Substitutions in a minibinder against a Reichenbachiella carboxylesterase

A serine in the G-x-S-x-G motif typical of esterase active sites marks the site studied here, on the pimeloyl-ACP methyl ester carboxylesterase from Reichenbachiella. All structures and binding outcomes were predicted, and nothing was measured.

Target sequence: MSKTPKLYTFSNSIRLEYMAYGYGKKTLICFHGFGQNYQVFEKLATELNGYQVIGINLFFHGKSDRTSGTKYLSHEEWKKILNGFLHELGINNFSVFGYSMGGRYVASTIQSFSDRIDHCFFIAPDGIVKRSAYEFATFPLGSEQLFGFFMRNPKPFFTFLYLIEQTRLFNQWTINFSRSQLRDKGQRMKVYKSWVMLRKFRLSQKTLIKLLNTAPFQSAFIFGKYDNIIQPKRHFHFLSQLKKAKVTILDTGHTKLLNESFSKIADFLSSYQD

Starting binder sequence: MLEYILRKLLAILSMIQYGDVDSFASSDDSSEEEKEIPERFAYQLETAFDGKSFDKLVEAAIRFLRRR

The two are predicted to dock like this:
């Protein structure tokens, strides 16, 4: 039972912490959602036969970090980083899994490594449908600097929560919860660094559709019926253009979806054994 | 000016709450009801950003500034 995390060093400023679960010869590389870590994948490993499950802590999570280079993570940079990781671990072929934020990494990975991918899993993936708030927070000129300023100087947010409270549109308990979260500077800076870095780290729907329809690998998409964050209905047009992806909608919301997806992943993989 | 800044704050707050949704979902120390709070609030913020709730935020801000 070797549950010791390991650290892959690509450079002095770029590191990926990871954990390997299970004892199989087939590899599943897993990308978590924002604020999570590789531990969310331990249960998945117990449900798979013949797989080693590798959970990667994404940048700014755990001991994983990216402190040099350009502000934005590019697909070419991720390709170089992941290629070095695969080489160090002796991995030739692998499957990929991503939840929420992790879906951006799945999309980049399958673009760069399509001939080495066995299976591909998108679980409530971020980045396929643009979020207006994210676009407005990061894309207009000066917006990232303003974002950074507010993350370092949070007093305007406490005043803003007071204003929201006056509208009576929001539950008081919810507002109080948000106040407690805003006190954590480390969390605020993690949000800022992560989402600014990922601003350009996506594939357009056109590119992703072409990739998935011509790829040699099999894909699956899993959404929650009541998911208010990554809404299945906003993805139906995109999904309808996929010729060979399996789409499953579970009777659940966003927060429970990851754990409820594990048995579906296991079923999917068992149908393609050999 | 006021509307632009309020919309910026709302967008950024939405991103902060979006960031909490997945981390809180995986917490062993949280009850099932507590795990749904970040998702519900994030949805409300996103809805306010795209809809009529923003006008109410502007009105509340104007009242706040006038109470001085």
């Amino acid at each position: 039972m070797s549950k010791t995390p390991k650290l892959y060093t690509f450079s002095n400023s770029i590191r990926l912490e990871y954990m390997a679960y299970g004892y199989g010869k087939k590899t599943l590389i897993c990308f978590h959602g924002f604020g999570q870590n590789y531990q969310v994948f331990e249960k998945l490993a117990t449900e798979l036969n013949g797989y080693q499950v590798i959970g990667i802590n994404l940048f700014f999570h755990g001991k994983s970090d990216r402190t040099s280079g350009t502000k934005y993570l590019s697909h070419e940079e991720w390709k170089k980083i992941l290629n070095g990781f695969l080489h160090e671990l002796g991995i030739n072929n692998f499957s990929v899994f991503g939840y929420s934020m992790g879906g951006r990494y799945v999309a980049s990975t399958i673009q760069s490594f399509s001939d080495r991918i066995d299976h591909c899993f998108f679980i409530a993936p971020d980045g396929i449908v643009k979020r207006s708030a994210y676009e407005f927070a990061t894309f207009p000129l000066g917006s990232e600097q303003l974002f950074g300023f507010f993350m370092r100087n949070p007093k305007p947010f406490f005043t803003f929560l007071y204003l929201i409270e006056q509208t009576r549109l929001f539950n008081q308990w919810t507002i109080n919860f948000s106040r407690s979260q805003l006190r954590d500077k480390g969390q605020r800076m993690k949000v800022y660094k992560s989402w600014v870095m990922l601003r350009k780290f996506r594939l357009s729907q056109k590119t992703l559709i072409k990739l998935l329809n011509t790829a040699p690998f099999q894909s699956a998409f899993i959404f929650g019926k009541y998911d208010n964050i990554i809404q299945p209905k906003r993805h139906f047009h995109f999904l309808s253009q996929l010729k060979k992806a399996k789409v499953t909608i579970l009777d659940t919301g966003h927060t429970k979806l990851l754990n409820e997806s594990f048995s579906k992943i296991a079923d999917f993989l068992s149908s393609y054994q050999d | 000016m006021l509307e632009y800044i309020l919309r910026k704050l709302l967008a950024i707050l939405s991103m902060i709450q979006y960031g909490d949704v997945d981390s809180f979902a995986s917490s062993d120390d949280s009850s099932e009801e507590e795990k749904e709070i970040p998702e519900r609030f994030a949805y409300q913020l996103e809805t306010a950003f795209d809809g009529k709730s923003f006008d109410k935020l502007v009105e509340a801000a104007i009242r706040f500034l006038r109470r001085r």

The 68-residue binder laid its first helix along a largely aromatic target surface, with binder D22 reaching that serine, S100. Its second and third helices covered neighbouring patches. Each variant was made from the running best, initially the starting design, and compared with it. Substitutions always refer to the binder.

L9I/Y43K/F49W ranked lower and was discarded. Binder L9 had rested on target F150, F157 and F160, Y43 on N228, and F49 on S132, A133 and F136. The variant could not be placed reliably on the target, so any of the three substitutions could have been responsible.

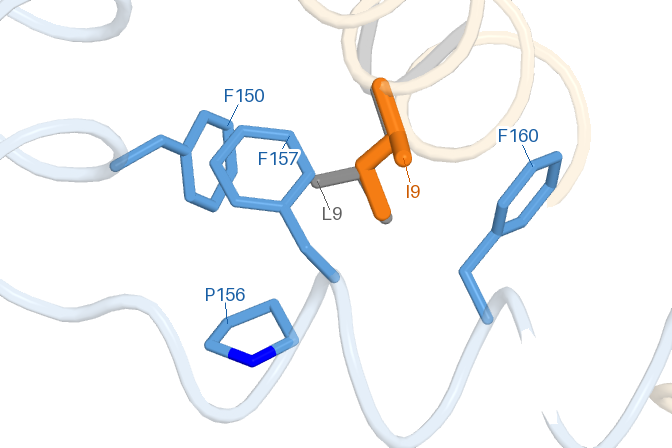
L9I beside target F150, F157 and F160, with the old side chain in gray, the new one in orange and target residues in blue. These views use one predicted model apiece and draw its polar contacts as dashes; a bond that most other predictions lack is treated as absent in the text.

F41M/S53E gave a predicted gain and became the running best. In the second helix, M41 kept target T174 but gave up the phenylalanine's contacts with F170 and S178. In the third, E53 lay against target L169, which serine had only grazed. The longer side chain may have covered that leucine better, although its effect was not isolated.

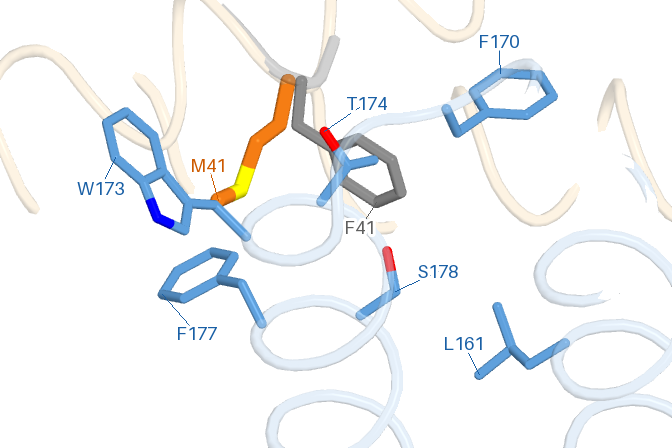
F41M near target F170, T174 and S178.

A large predicted loss followed L9F/S14E/D22R/A60I, which was rejected. No dependable complex emerged. Binder D22 had hydrogen bonded to target Y99, S100 and H254, and a long, positive arginine would plausibly fit that pocket poorly. However, L9F also enlarged a residue set among target phenylalanines, while S14E and A60I added bulk near target A133 and T167, respectively.

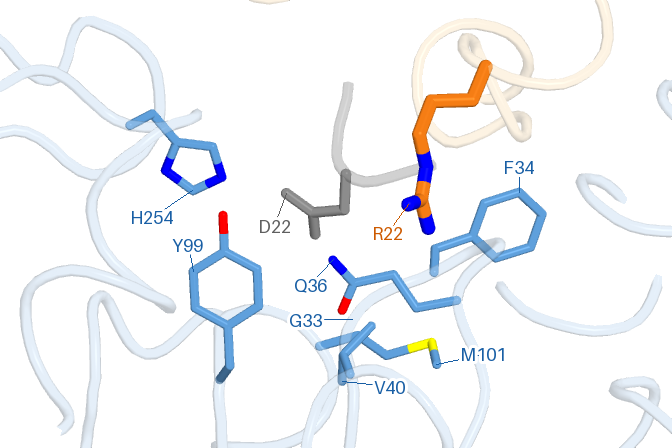
D22R near target Q36, Y99 and H254, with the variant laid onto the earlier design's pose.

K8Q/L57I ranked higher and was carried forward. Binder K8 had packed on target F136 and L146 and hydrogen bonded to S143 and the F136 backbone. Q8 extended the packing to A137, S143 and F150 and bonded to the backbones of A137 and S143. Binder Y4 also gained hydrogen bonds to S143, whereas I57 simply retained target F160 and I164. A neutral amide probably suited this mostly nonpolar spot better than a positive charge.

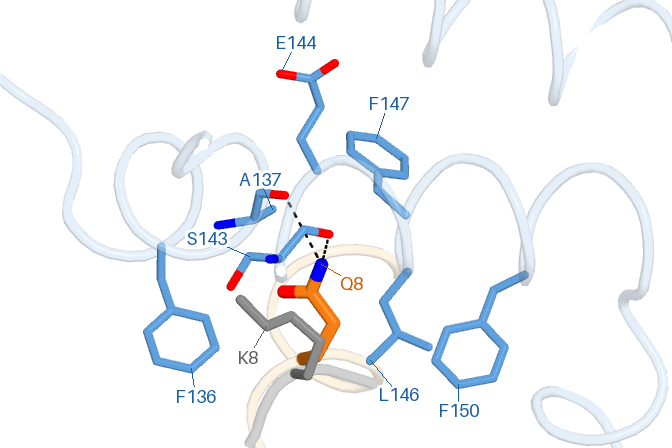
K8Q among target F136, A137, S143, L146 and F150.

A11W/E39A/F64Y ranked far lower and was dropped. Binder A11 had fitted against target A133 and A137, but tryptophan left A137 for S132 and F136. A39 kept only target I229, losing the glutamate's hydrogen bonds to the N228 and H254 backbones. Y64 added T159 to its contacts with target Y162 and L163. Crowding at position 11 and the lost bonds may have outweighed any relief from removing a negative charge near target D227.

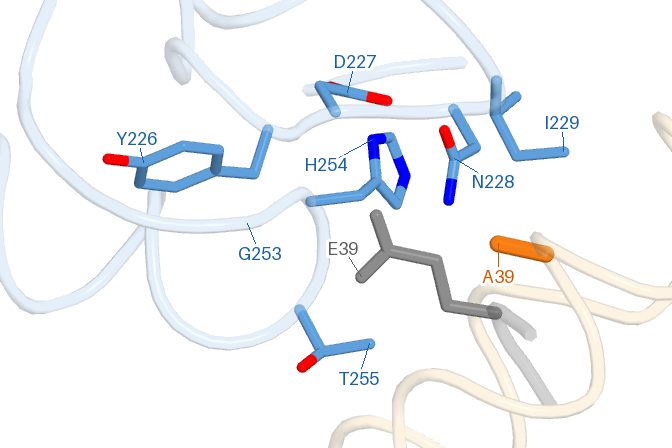
E39A beside target D227, N228, I229 and H254.

Q8R/K35Q/F49L produced a predicted loss, leaving the running best unchanged. Binder R8 hydrogen bonded to target S143 and the backbones of F136 and F139, but lost the glutamine's broad packing. Q35 remained marginal to target T255, and L49 kept the phenylalanine's partners. Binder Y18 also lost its bond to target D126. The result again suggested that position 8 favored glutamine over a cation.

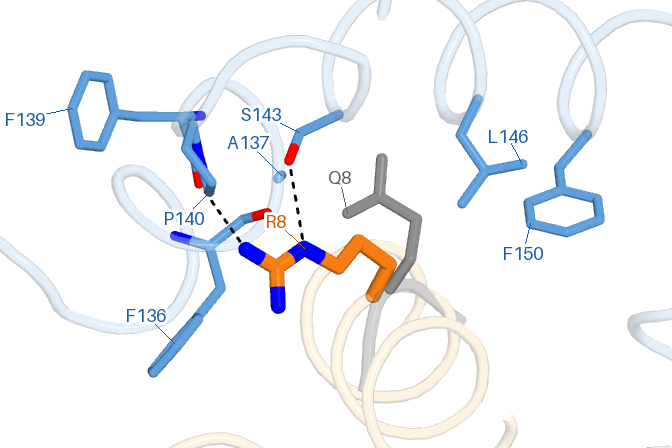
Q8R near target F136, F139 and S143.

I16V/M41F left the ranking essentially level and was not adopted. Binder V16 kept target M151 and added L182, while F41 exchanged target F177 for F170 and S178 and retained T174. Both positions appeared to tolerate these hydrophobic alternatives, unless opposing effects cancelled.

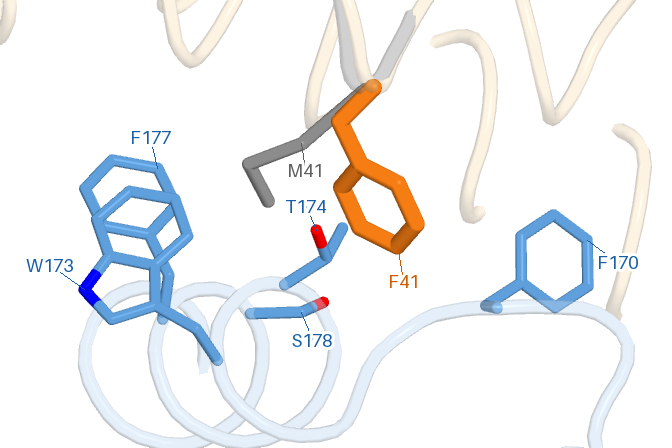
M41F near target F170, T174, F177 and S178.

With L10N/D22S the design ranked lower, and the pair was discarded. Binder N10 still touched target F160, though with a polar group replacing leucine. S22 held no consistent contact, surrendering the aspartate's hydrogen bonds to target Q36, Y99, S100 and H254. Loss of this network was the likelier cause, since serine is shorter and lacks the carboxylate.

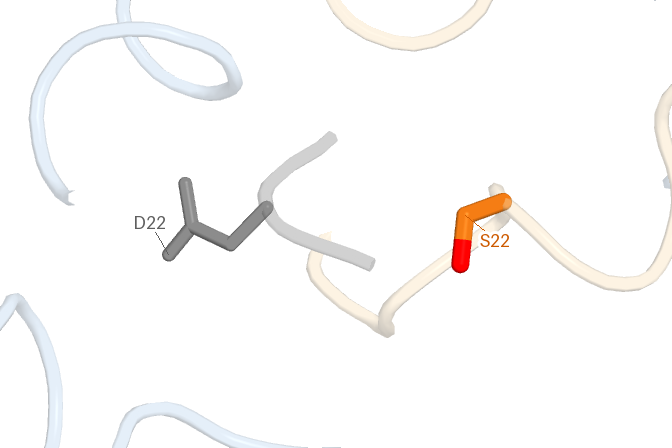
D22S, with the old binder laid onto the new pose and no target residue close enough to be drawn.

L9R/I16A/Q17S/E53Q brought a large predicted loss and was set aside. Its position on the target was too uncertain to assign contacts. Arginine at position 9 would put a charge among target F150, F157 and F160, a plausible penalty. The variant also shortened binder I16, which had met target M151, and Q17, which had bonded to S178, and it neutralized E53 beside target L169.

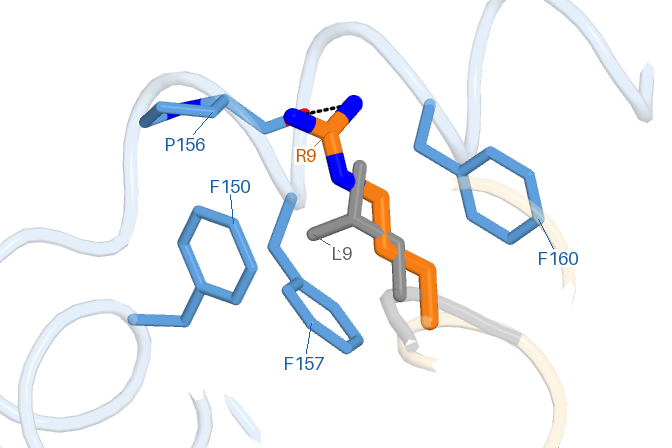
L9R beside target F150, F157 and F160.

M15L/D20Q ranked higher and became the running best. Binder L15 retained target Y134 and W195 and added F147, so the branched leucine may have filled this aromatic pocket better. Q20 stayed against target Q181 but lost the aspartate's hydrogen bond to Q187, which was apparently dispensable. Binder E46 also regained packing on target R131.

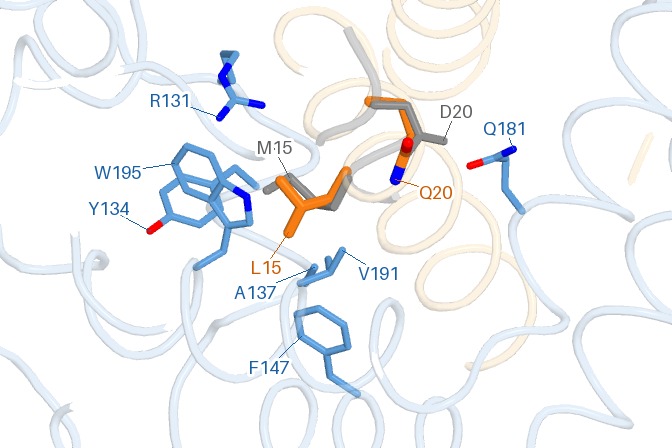
M15L and D20Q with target Y134, F147, Q181 and W195.

For A11E/V21M the predicted loss was large, and neither substitution was kept. Like tryptophan before it, binder E11 lost target A137 and met F136, this time bringing a charge to a nonpolar surface. M21 added T255 to the valine's contacts with target I229 and H254, while nearby binder S23 lost target G35. One or both positions may have lacked room for a larger side chain.

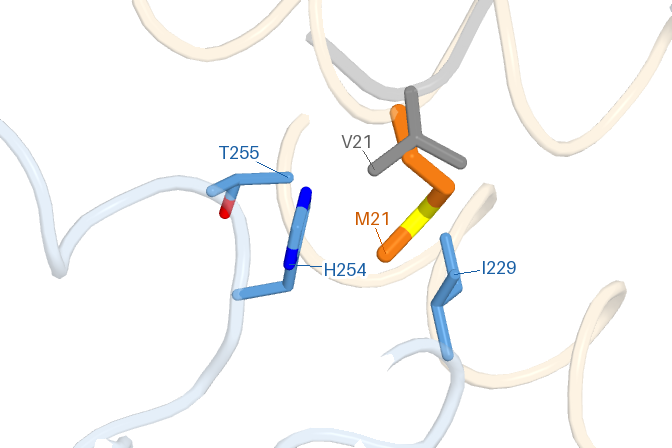
V21M beside target I229, H254 and T255.

E34Q/P38V/M41F yielded a predicted gain and was carried forward. Binder Q34 settled on target W173, where glutamate had made no lasting contact. V38 added W173 to the proline's contact with F177, and F41 traded target F177 for F170 while keeping T174. Because M41F had brought no gain alongside I16V, better coverage of W173 was the more likely explanation. Removing a proline may also have steadied the second helix.

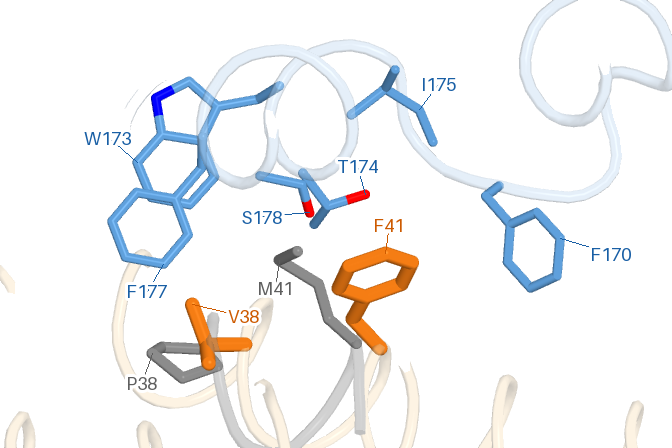
M41F and P38V against target F170, W173, T174 and F177.

E32Q/Y43N made no appreciable difference in rank, so the running best stood. Binder Q32 remained on target K256 and added a hydrogen bond to T255, while N43 remained on N228 and added one to Q231. Extra bonds at these polar positions did not translate into a predicted gain, perhaps because water competes well there.

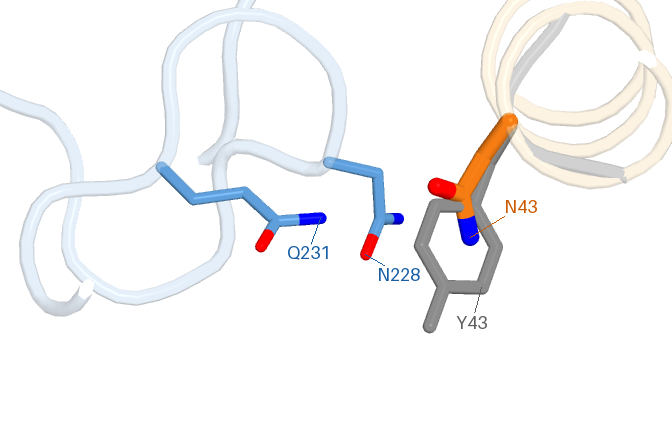
Y43N beside target N228 and Q231.

V21A/F24W/I37A/F49M ranked higher and was adopted. Binder A21 only brushed target I229 and H254, where valine had packed. W24 kept target F177 but lost W173, A37 still met W173, and M49 kept A133 and F136 but lost S132. Elsewhere, binder Y18 gained a hydrogen bond to target S100. The mostly reduced contacts did not explain the gain, although a smaller residue 21 may have eased the fit near that serine.

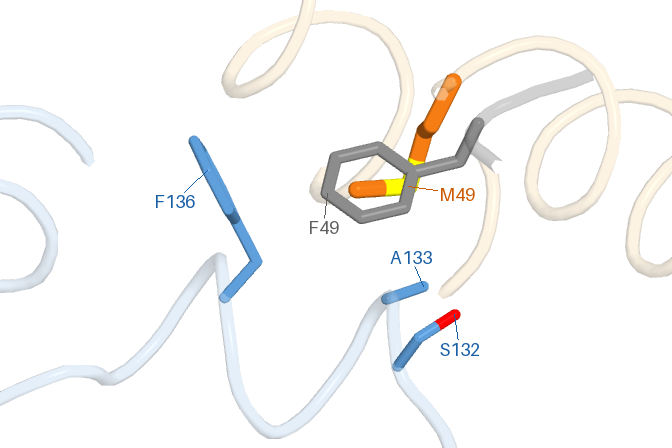
F49M beside target S132, A133 and F136.

That variant was the overall best, ranking far higher than the start with a confidently predicted interface. It carried K8Q/M15L/D20Q/V21A/F24W/E34Q/I37A/P38V/F49M/S53E/L57I, with position 41 back at phenylalanine.

Final binder sequence: MLEYILRQLLAILSLIQYGQADSWASSDDSSEEQKEAVERFAYQLETAMDGKEFDKIVEAAIRFLRRR

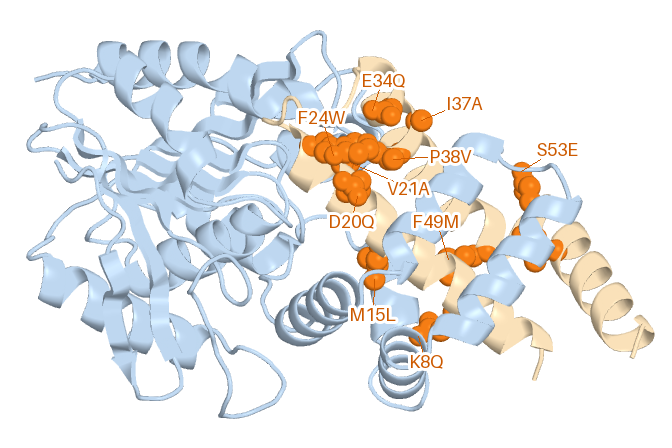
The final complex, with the target in pale blue, the binder in pale orange and side chains that differ from the start as orange spheres.

The predictions favored a nonpolar first helix against the target's aromatic surface: binder L9, I12 and L13 around target F157, L6 and L10 on F160, and L15 against Y134 and F147. They favored neutral glutamine at position 8 and alanine at 11. At the polar pocket, the best design kept binder D22 bonded to target S100 and H254, Y18 to S100 and D126, and E39 to the N228 and H254 backbones, with a small residue at 21. Uncharged binder residues at 34, 37, 38 and 41 covered the patch formed by target F170, W173 and F177, and E53 covered L169.

Since substitutions always came in groups, the cautions are inferences. The predictions disfavored variants that replaced binder L9 or D22, enlarged residue 11 or 21, put a positive charge at 8, or cut E39 back to alanine. Added hydrogen bonds from positions 32 and 43 brought no predicted benefit.